The target is a GNAT family N-acetyltransferase from Bacilli, or possibly one domain of it, and the starting design is an 82-residue minibinder. Every structure and every change in binding here is computed rather than measured.

Target sequence: MIKKNNNYGSYKISIDLDQKFIGLAHLTLNEKQPNEAEIGYMILPKYWGRGYGTGVANQLIEIASRLGLEKIQAIIDPENVASRKILSNQGFISEIVCEIDGLPGEILSKKL

Starting binder: MSFIERLKEVADKYNIEVLVKREDGDDYVILFRYKPSGKIIGRYRAKNLSEEEEEWLLEFLEALGELIEERGEEEAKRYPFI

In silico complex, binder last:
């Protein structure tokens, strides 16, 4: 499903063997805390509601664990109830709700 | 035309603002903000995107804009992205 690009970075989200990718995901190391990373993904709207977001989140967690990372974070809009639910179901805990770059933000984290 | 300029061109068709936040190193964060509401409707941290990944982000933005025009911003916000 996710194609790794040799290190942290962008991953393509694909379904089926024809390799048409339906989304992008990332796992990006924190340069100041190299045992920690941020994850994220976006999926084309026509594929929403099919469980792919949950699947990608699970795969990113598995990748982070294999890399030996100690903590991963995700950043969402506090009003993004659907994304918070996916993260909470995967064991993420809300750390802080604050302005990030002048915009509403919420940082959730998971210890690995 | 740069990838970011191409994104902004697509976004303008749909009243979407593209915000780019540079980080230390060569990472940057791309935010899609729907202008009428001021809400963030997409966020992606980028580093060294390939041409194929850039084309996907353009396709994503087009699809998001079309969804909003057809069904409204609230429908786009019901689905998860991180």
């Amino acid at each position: 499903m996710i194609k790794k690009n040799n290190n942290y970075g962008s991953y393509k989200i694909s379904i089926d063997l024809d390799q048409k990718f339906i989304g992008l995901a990332h796992l990006t190391l924190n340069e100041k805390q190299p045992n920690e990373a941020e994850i994220g993904y976006m999926i084309l709207p026509k594929y929403w509601g099919r469980g792919y977001g949950t699947g990608v989140a699970n795969q990113l967690i598995e990748i982070a664990s294999r890399l030996g990372l100690e903590k991963i974070q995700a950043i969402i809009d506090p009003e993004n109830v659907a994304s918070r639910k996916i993260l909470s179901n995967q064991g993420f805990i809300s750390e802080i709700v604050c302005e990030i770059d002048g915009l509403p933000g919420e940082i959730l984290s998971k210890k690995l | 035309m740069s990838f970011i300029e191409r994104l902004k061109e697509v976004a303008d068709k749909y009243n979407i603002e593209v915000l780019v936040k540079r980080e230390d190193g060569d990472d940057y964060v791309i935010l899609f903000r729907y202008k009428p509401s001021g809400k963030i409707i997409g966020r992606y941290r980028a580093k060294n995107l390939s041409e194929e990944e850039e084309e996907w982000l353009l396709e994503f933005l087009e699809a998001l804009g079309e969804l909003i025009e057809e069904r409204g911003e609230e429908e786009a916000k019901r689905y998860p992205f991180i």

The binder's second helix lays Trp56 and Phe60 across a greasy patch around the target's Leu24, Met42 and Leu44. From its third strand, Arg43 and Arg45 pair with target Glu38, and Tyr44 reaches target Ser10. Its tail runs past target Trp48 to Tyr41. Each step swaps binder residues in the best design so far and is judged against that design.

## Step 1: R43P and E53D

Is this pair positive, negative or null for affinity?

Prediction: Negative, most likely. Binder Arg43 had a salt bridge to target Glu38 and leaned on Ile75; uncharged proline only grazes them. The shorter Asp53 lets go of target Lys12 and Leu24, and the pose shifts. Either swap could be responsible.

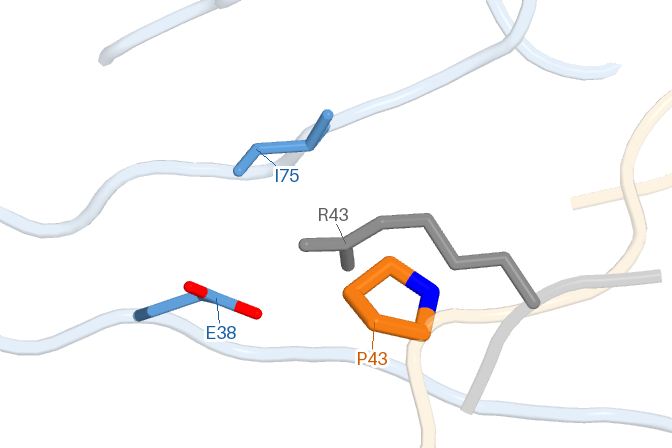
R43P near target Glu38 and Ile75, with the old side chain gray, the new one orange and target residues blue. These views use one predicted model apiece and draw its polar contacts as dashes; the discussion ignores those that don't recur across predictions.

## Step 2: F60R and Y79R

Would these swaps strengthen the binder's grip?

Prediction: No, they weaken it greatly. Binder Phe60 covered the target from Met42 to Pro45, and Tyr79 rested on Trp48 and Gly49. The variant cannot be placed reliably, so its contacts are unknown. Charged arginines plausibly suit these oily surfaces poorly.

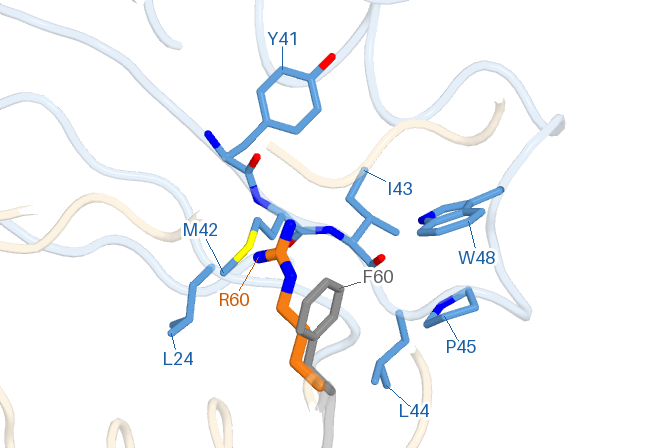
F60R overlaid on the earlier pose, near target Leu24, Met42, Leu44 and Pro45.

## Step 3: G42Y

Would you expect G42Y to loosen the binder's hold?

Prediction: Yes, it loosens. Tyrosine presses against target Met42, which glycine hardly reached, but binder Lys39 and Arg43 lose their salt bridges to target Glu79 and Glu38. The bulky ring may nudge its strand out of place.

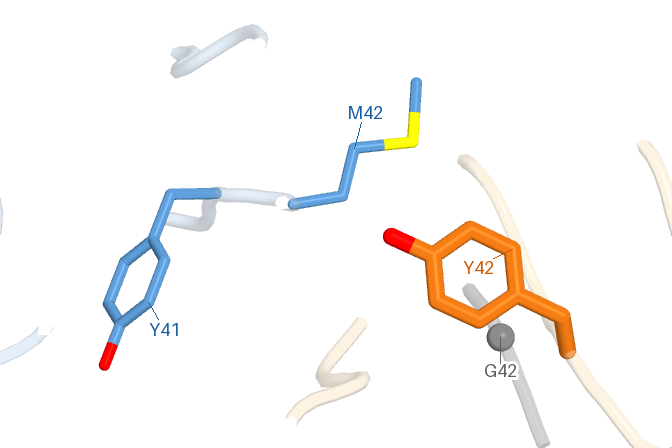
G42Y beside target Tyr41 and Met42.

## Step 4: L19R

How would you rate L19R for affinity: positive, negative or null?

Prediction: Null, most likely. Leucine only brushed target Leu103, and arginine merely skims Leu103 and Asp101. Salt bridges appear elsewhere while binder Tyr44 loses its hydrogen bond to the target backbone, perhaps an even trade.

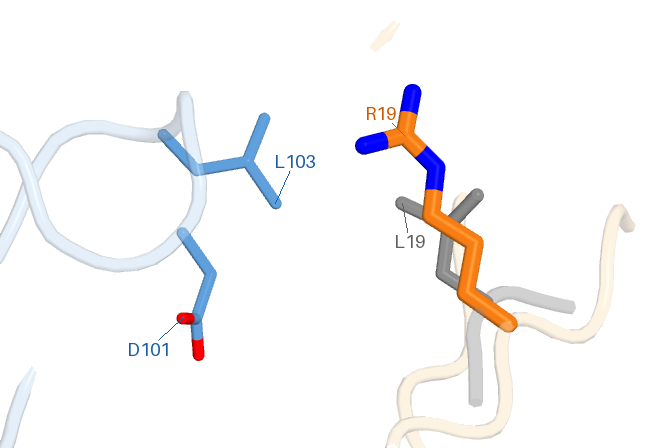
L19R near target Asp101 and Leu103.

## Step 5: F32G and G42S

Would this pair tighten the grip on the target?

Prediction: No, the grip weakens. Both binder positions lightly touched target Met42, and neither keeps a steady contact. Binder Arg43 also leaves target Ile75. Replacing a large ring with glycine may undermine the binder's sheet, though serine could contribute.

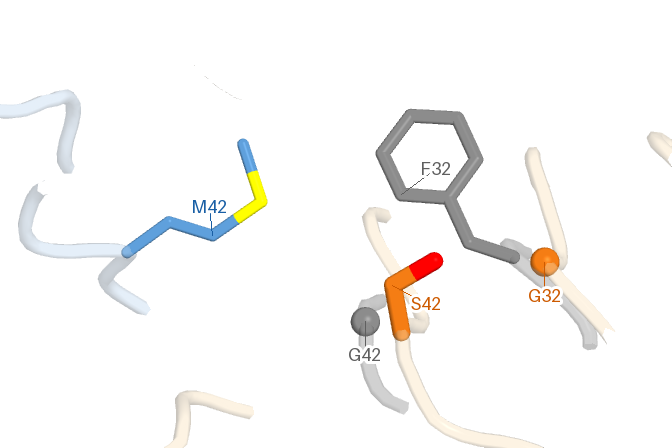
F32G and G42S near target Met42.

## Step 6: E73I and P80A

Should these swaps loosen the hold?

Prediction: Yes, it loosens. Binder position 73 has no lasting target contact either way. Pro80 nestled against target Ala82, Ser83 and Ile86, whereas alanine drifts toward Met42, Ile43 and Trp48. Proline's rigidity may help position the tail.

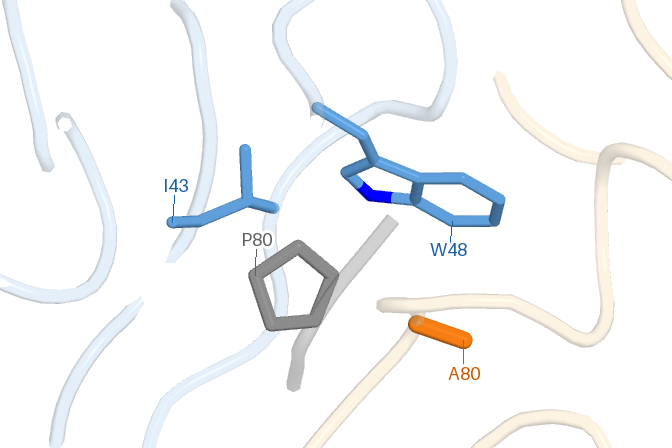
P80A near target Ile43 and Trp48, with the old binder overlaid on the new pose.

## Step 7: R43I

Is R43I positive, negative or null for affinity?

Prediction: Strongly negative, most likely. Isoleucine finds target Leu103 but gives up arginine's salt bridge to Glu38 and its contact with Ile75. Binder Lys39 and Tyr44 lose polar contacts too. This lone swap suggests the site needs arginine's reach and charge.

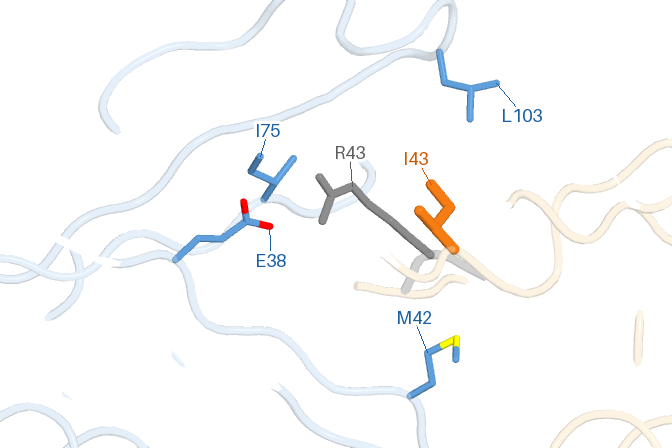
R43I among target Glu38, Met42, Ile75 and Leu103.

## Step 8: W56E and Y79D

Would these swaps strengthen binding?

Prediction: No, they weaken it. Binder Trp56 spread across target Phe21, Leu24, Met42 and Leu44. Glutamate keeps Phe21 and pairs with target Lys12, while Asp79 still touches target Trp48. The new salt bridge probably cannot repay the lost hydrophobic cover.

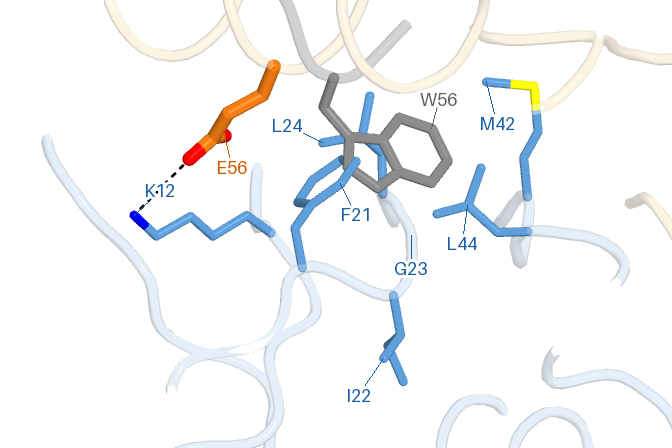
W56E near target Lys12, Phe21, Leu24, Met42 and Leu44.

## Step 9: Y44F and P80A

Would you expect this pair to loosen the hold?

Prediction: Yes, it loosens. Phenylalanine stays against target Leu24 and Met42, but without the hydroxyl, position 44 no longer hydrogen-bonds to target Ser10 or the Ala25 backbone. Ala80 again abandons proline's contacts, so the cost may be shared.

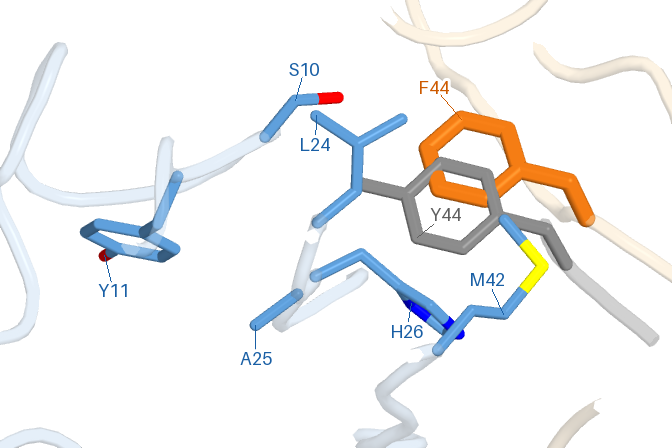
Y44F near target Ser10, Leu24, Ala25 and Met42.

## Step 10: L67S

Would you call L67S positive, negative or null for affinity?

Prediction: Positive, most likely. Leucine touched target Trp48; serine sits against Pro45 instead. Binder Leu31 and Phe32 gain target Leu103 and Met42, and binder Lys47 pairs with target Glu31, though binder Trp56 leaves target Phe21. The smaller side chain may let the helix settle differently. L67S is carried forward.

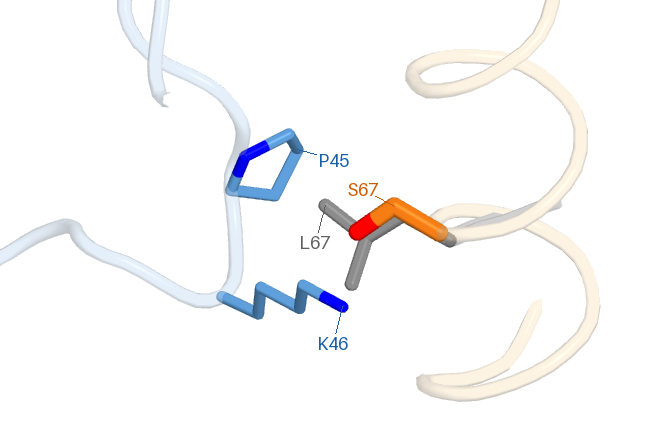
L67S near target Pro45 and Lys46, with the old binder overlaid on the new pose.

## Step 11: R43L and Y79L

Would these swaps strengthen the grip?

Prediction: No, they weaken it. Binder Arg43 now bridges both Glu38 and Asp101 of the target, which leucine cannot do. At position 79, the contact moves from target Trp48 to Asp77 and Asn80. The result fits step 7, though neither swap is isolated.

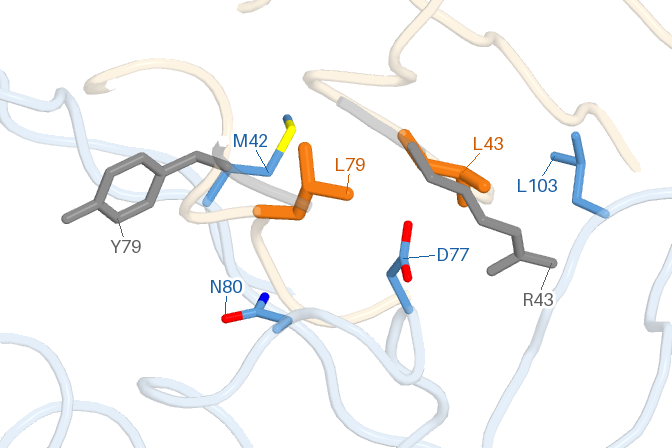
R43L and Y79L near target Met42, Asp77, Asn80 and Leu103, with the old binder overlaid on the new pose.

## Step 12: K47H and L64K

Should this pair loosen the binder's hold?

Prediction: Yes, it loosens a great deal. Histidine trades lysine's salt bridge with target Glu31 for contact with Tyr8. Lys64 still touches target Pro45, but brings charge where leucine was oily. Binder Phe32 and Tyr44 also lose contacts, so the cause is hard to assign.

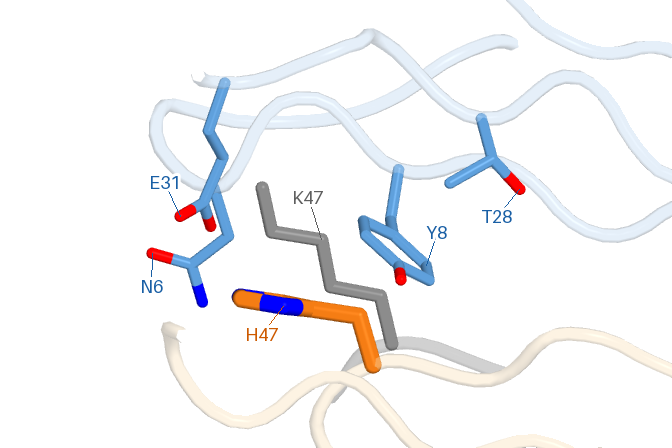
K47H near target Tyr8, Thr28 and Glu31.

## Step 13: F60L and P80A

Are these swaps positive, negative or null for affinity?

Prediction: Negative, most likely. Leucine keeps much of phenylalanine's footprint but misses target Gly23 and Ile43. Position 80 exchanges target Asp77 and Asn80 for a backbone hydrogen bond to Ile43, and binder Tyr79 leaves target Trp48. Thinner packing and a rearranged tail could both matter.

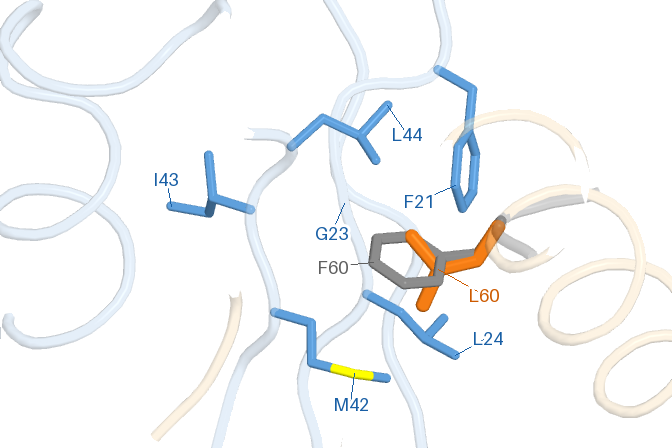
F60L near target Phe21, Gly23, Leu24, Met42, Ile43 and Leu44.

## Step 14: R45K and F81Y

Would this pair strengthen binding?

Prediction: No, binding stays roughly where it was. Lysine preserves arginine's salt bridge to target Glu38 and its contacts with His26 and Thr28. Position 81 leaves target Ile76, Asp77 and Leu103, and its backbone hydrogen bond moves from Asn80 to Ser83. The pair is not kept.

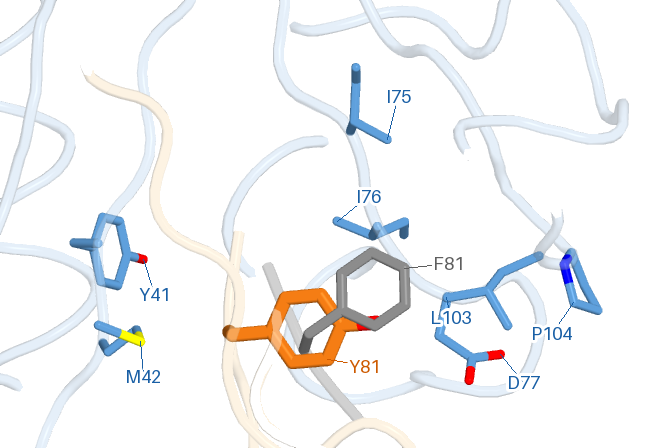
F81Y near target Ile76, Asp77 and Leu103.

## Step 15: L31Y and E75K

Would you expect these swaps to loosen the hold?

Prediction: No, they tighten it. Tyrosine keeps leucine's contact with target Leu103 and adds a hydrogen bond to Asp101, which binder Arg43 releases. Position 75 has no stable target contact before or after. Tyr31 is the likelier contributor, but it is never tried alone. Both swaps are carried forward.

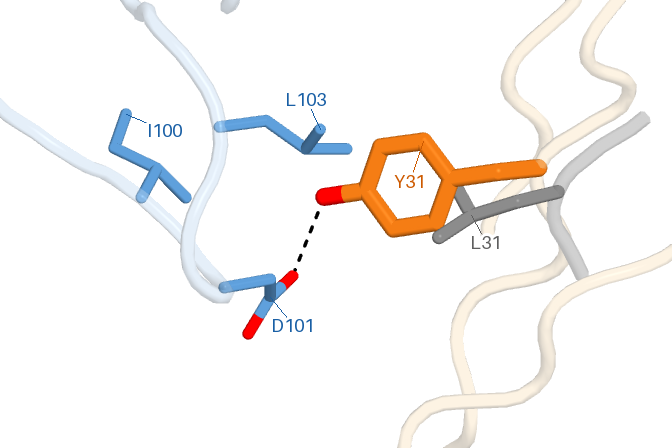
L31Y beside target Ile100, Asp101 and Leu103.

## Step 16: R43V and E52K

Is this pair positive, negative or null for affinity?

Prediction: Strongly negative, most likely. Valine loses arginine's contacts with target Glu38 and Ile75 and only grazes Met42. Binder Glu52 lay against target Lys4; lysine moves away, perhaps repelled by the like charge.

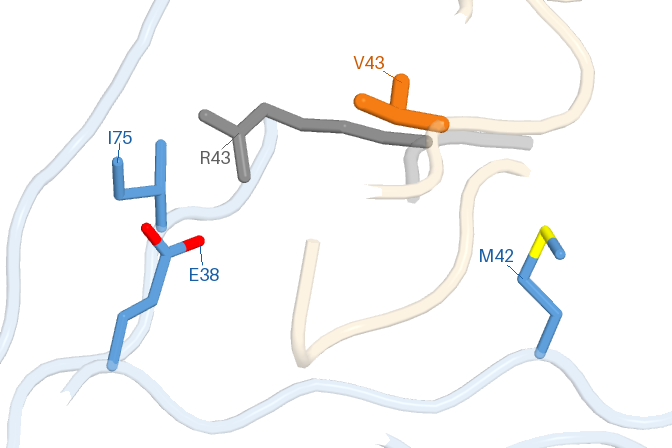
R43V near target Glu38, Met42 and Ile75.

## What this target wants

The best design overall comes from step 15 and carries L31Y, L67S and E75K. It is predicted to bind far better than the start, with a confidently modelled interface.

Final binder: MSFIERLKEVADKYNIEVLVKREDGDDYVIYFRYKPSGKIIGRYRAKNLSEEEEEWLLEFLEALGESIEERGEEKAKRYPFI

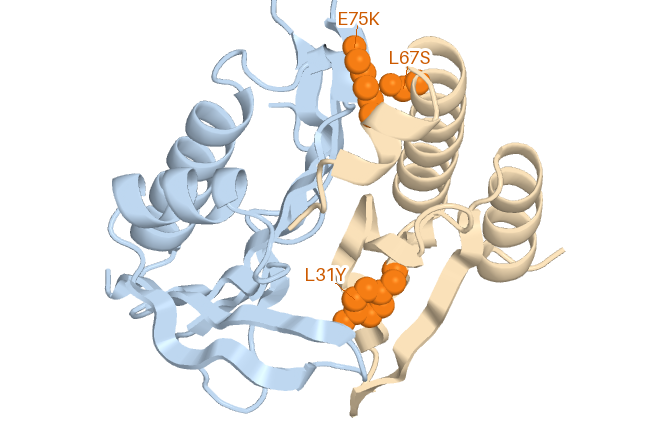
The final complex, with the target pale blue, the binder pale orange and the changed side chains as orange spheres.

The predictions favor long, positive side chains facing the target's acidic residues. Binder Arg43, opposite target Glu38, is the clearest case, since every variant replacing it fares worse. Position 45 appears to accept arginine or lysine, and Lys47 suits target Glu31.

They also favor large aromatics at binder positions 56 and 60, over the patch around target Leu24, and tyrosines at 44 and 31, where a ring can pack while its hydroxyl bonds. A small serine suits position 67 beside target Pro45, and Pro80 looks worth keeping. Much of this evidence comes from paired swaps, so individual credit is tentative.

The models argue against nonpolar residues at binder position 43, a bulky ring at 42, and charge in place of the hydrophobic side chains at 56, 60 and 64.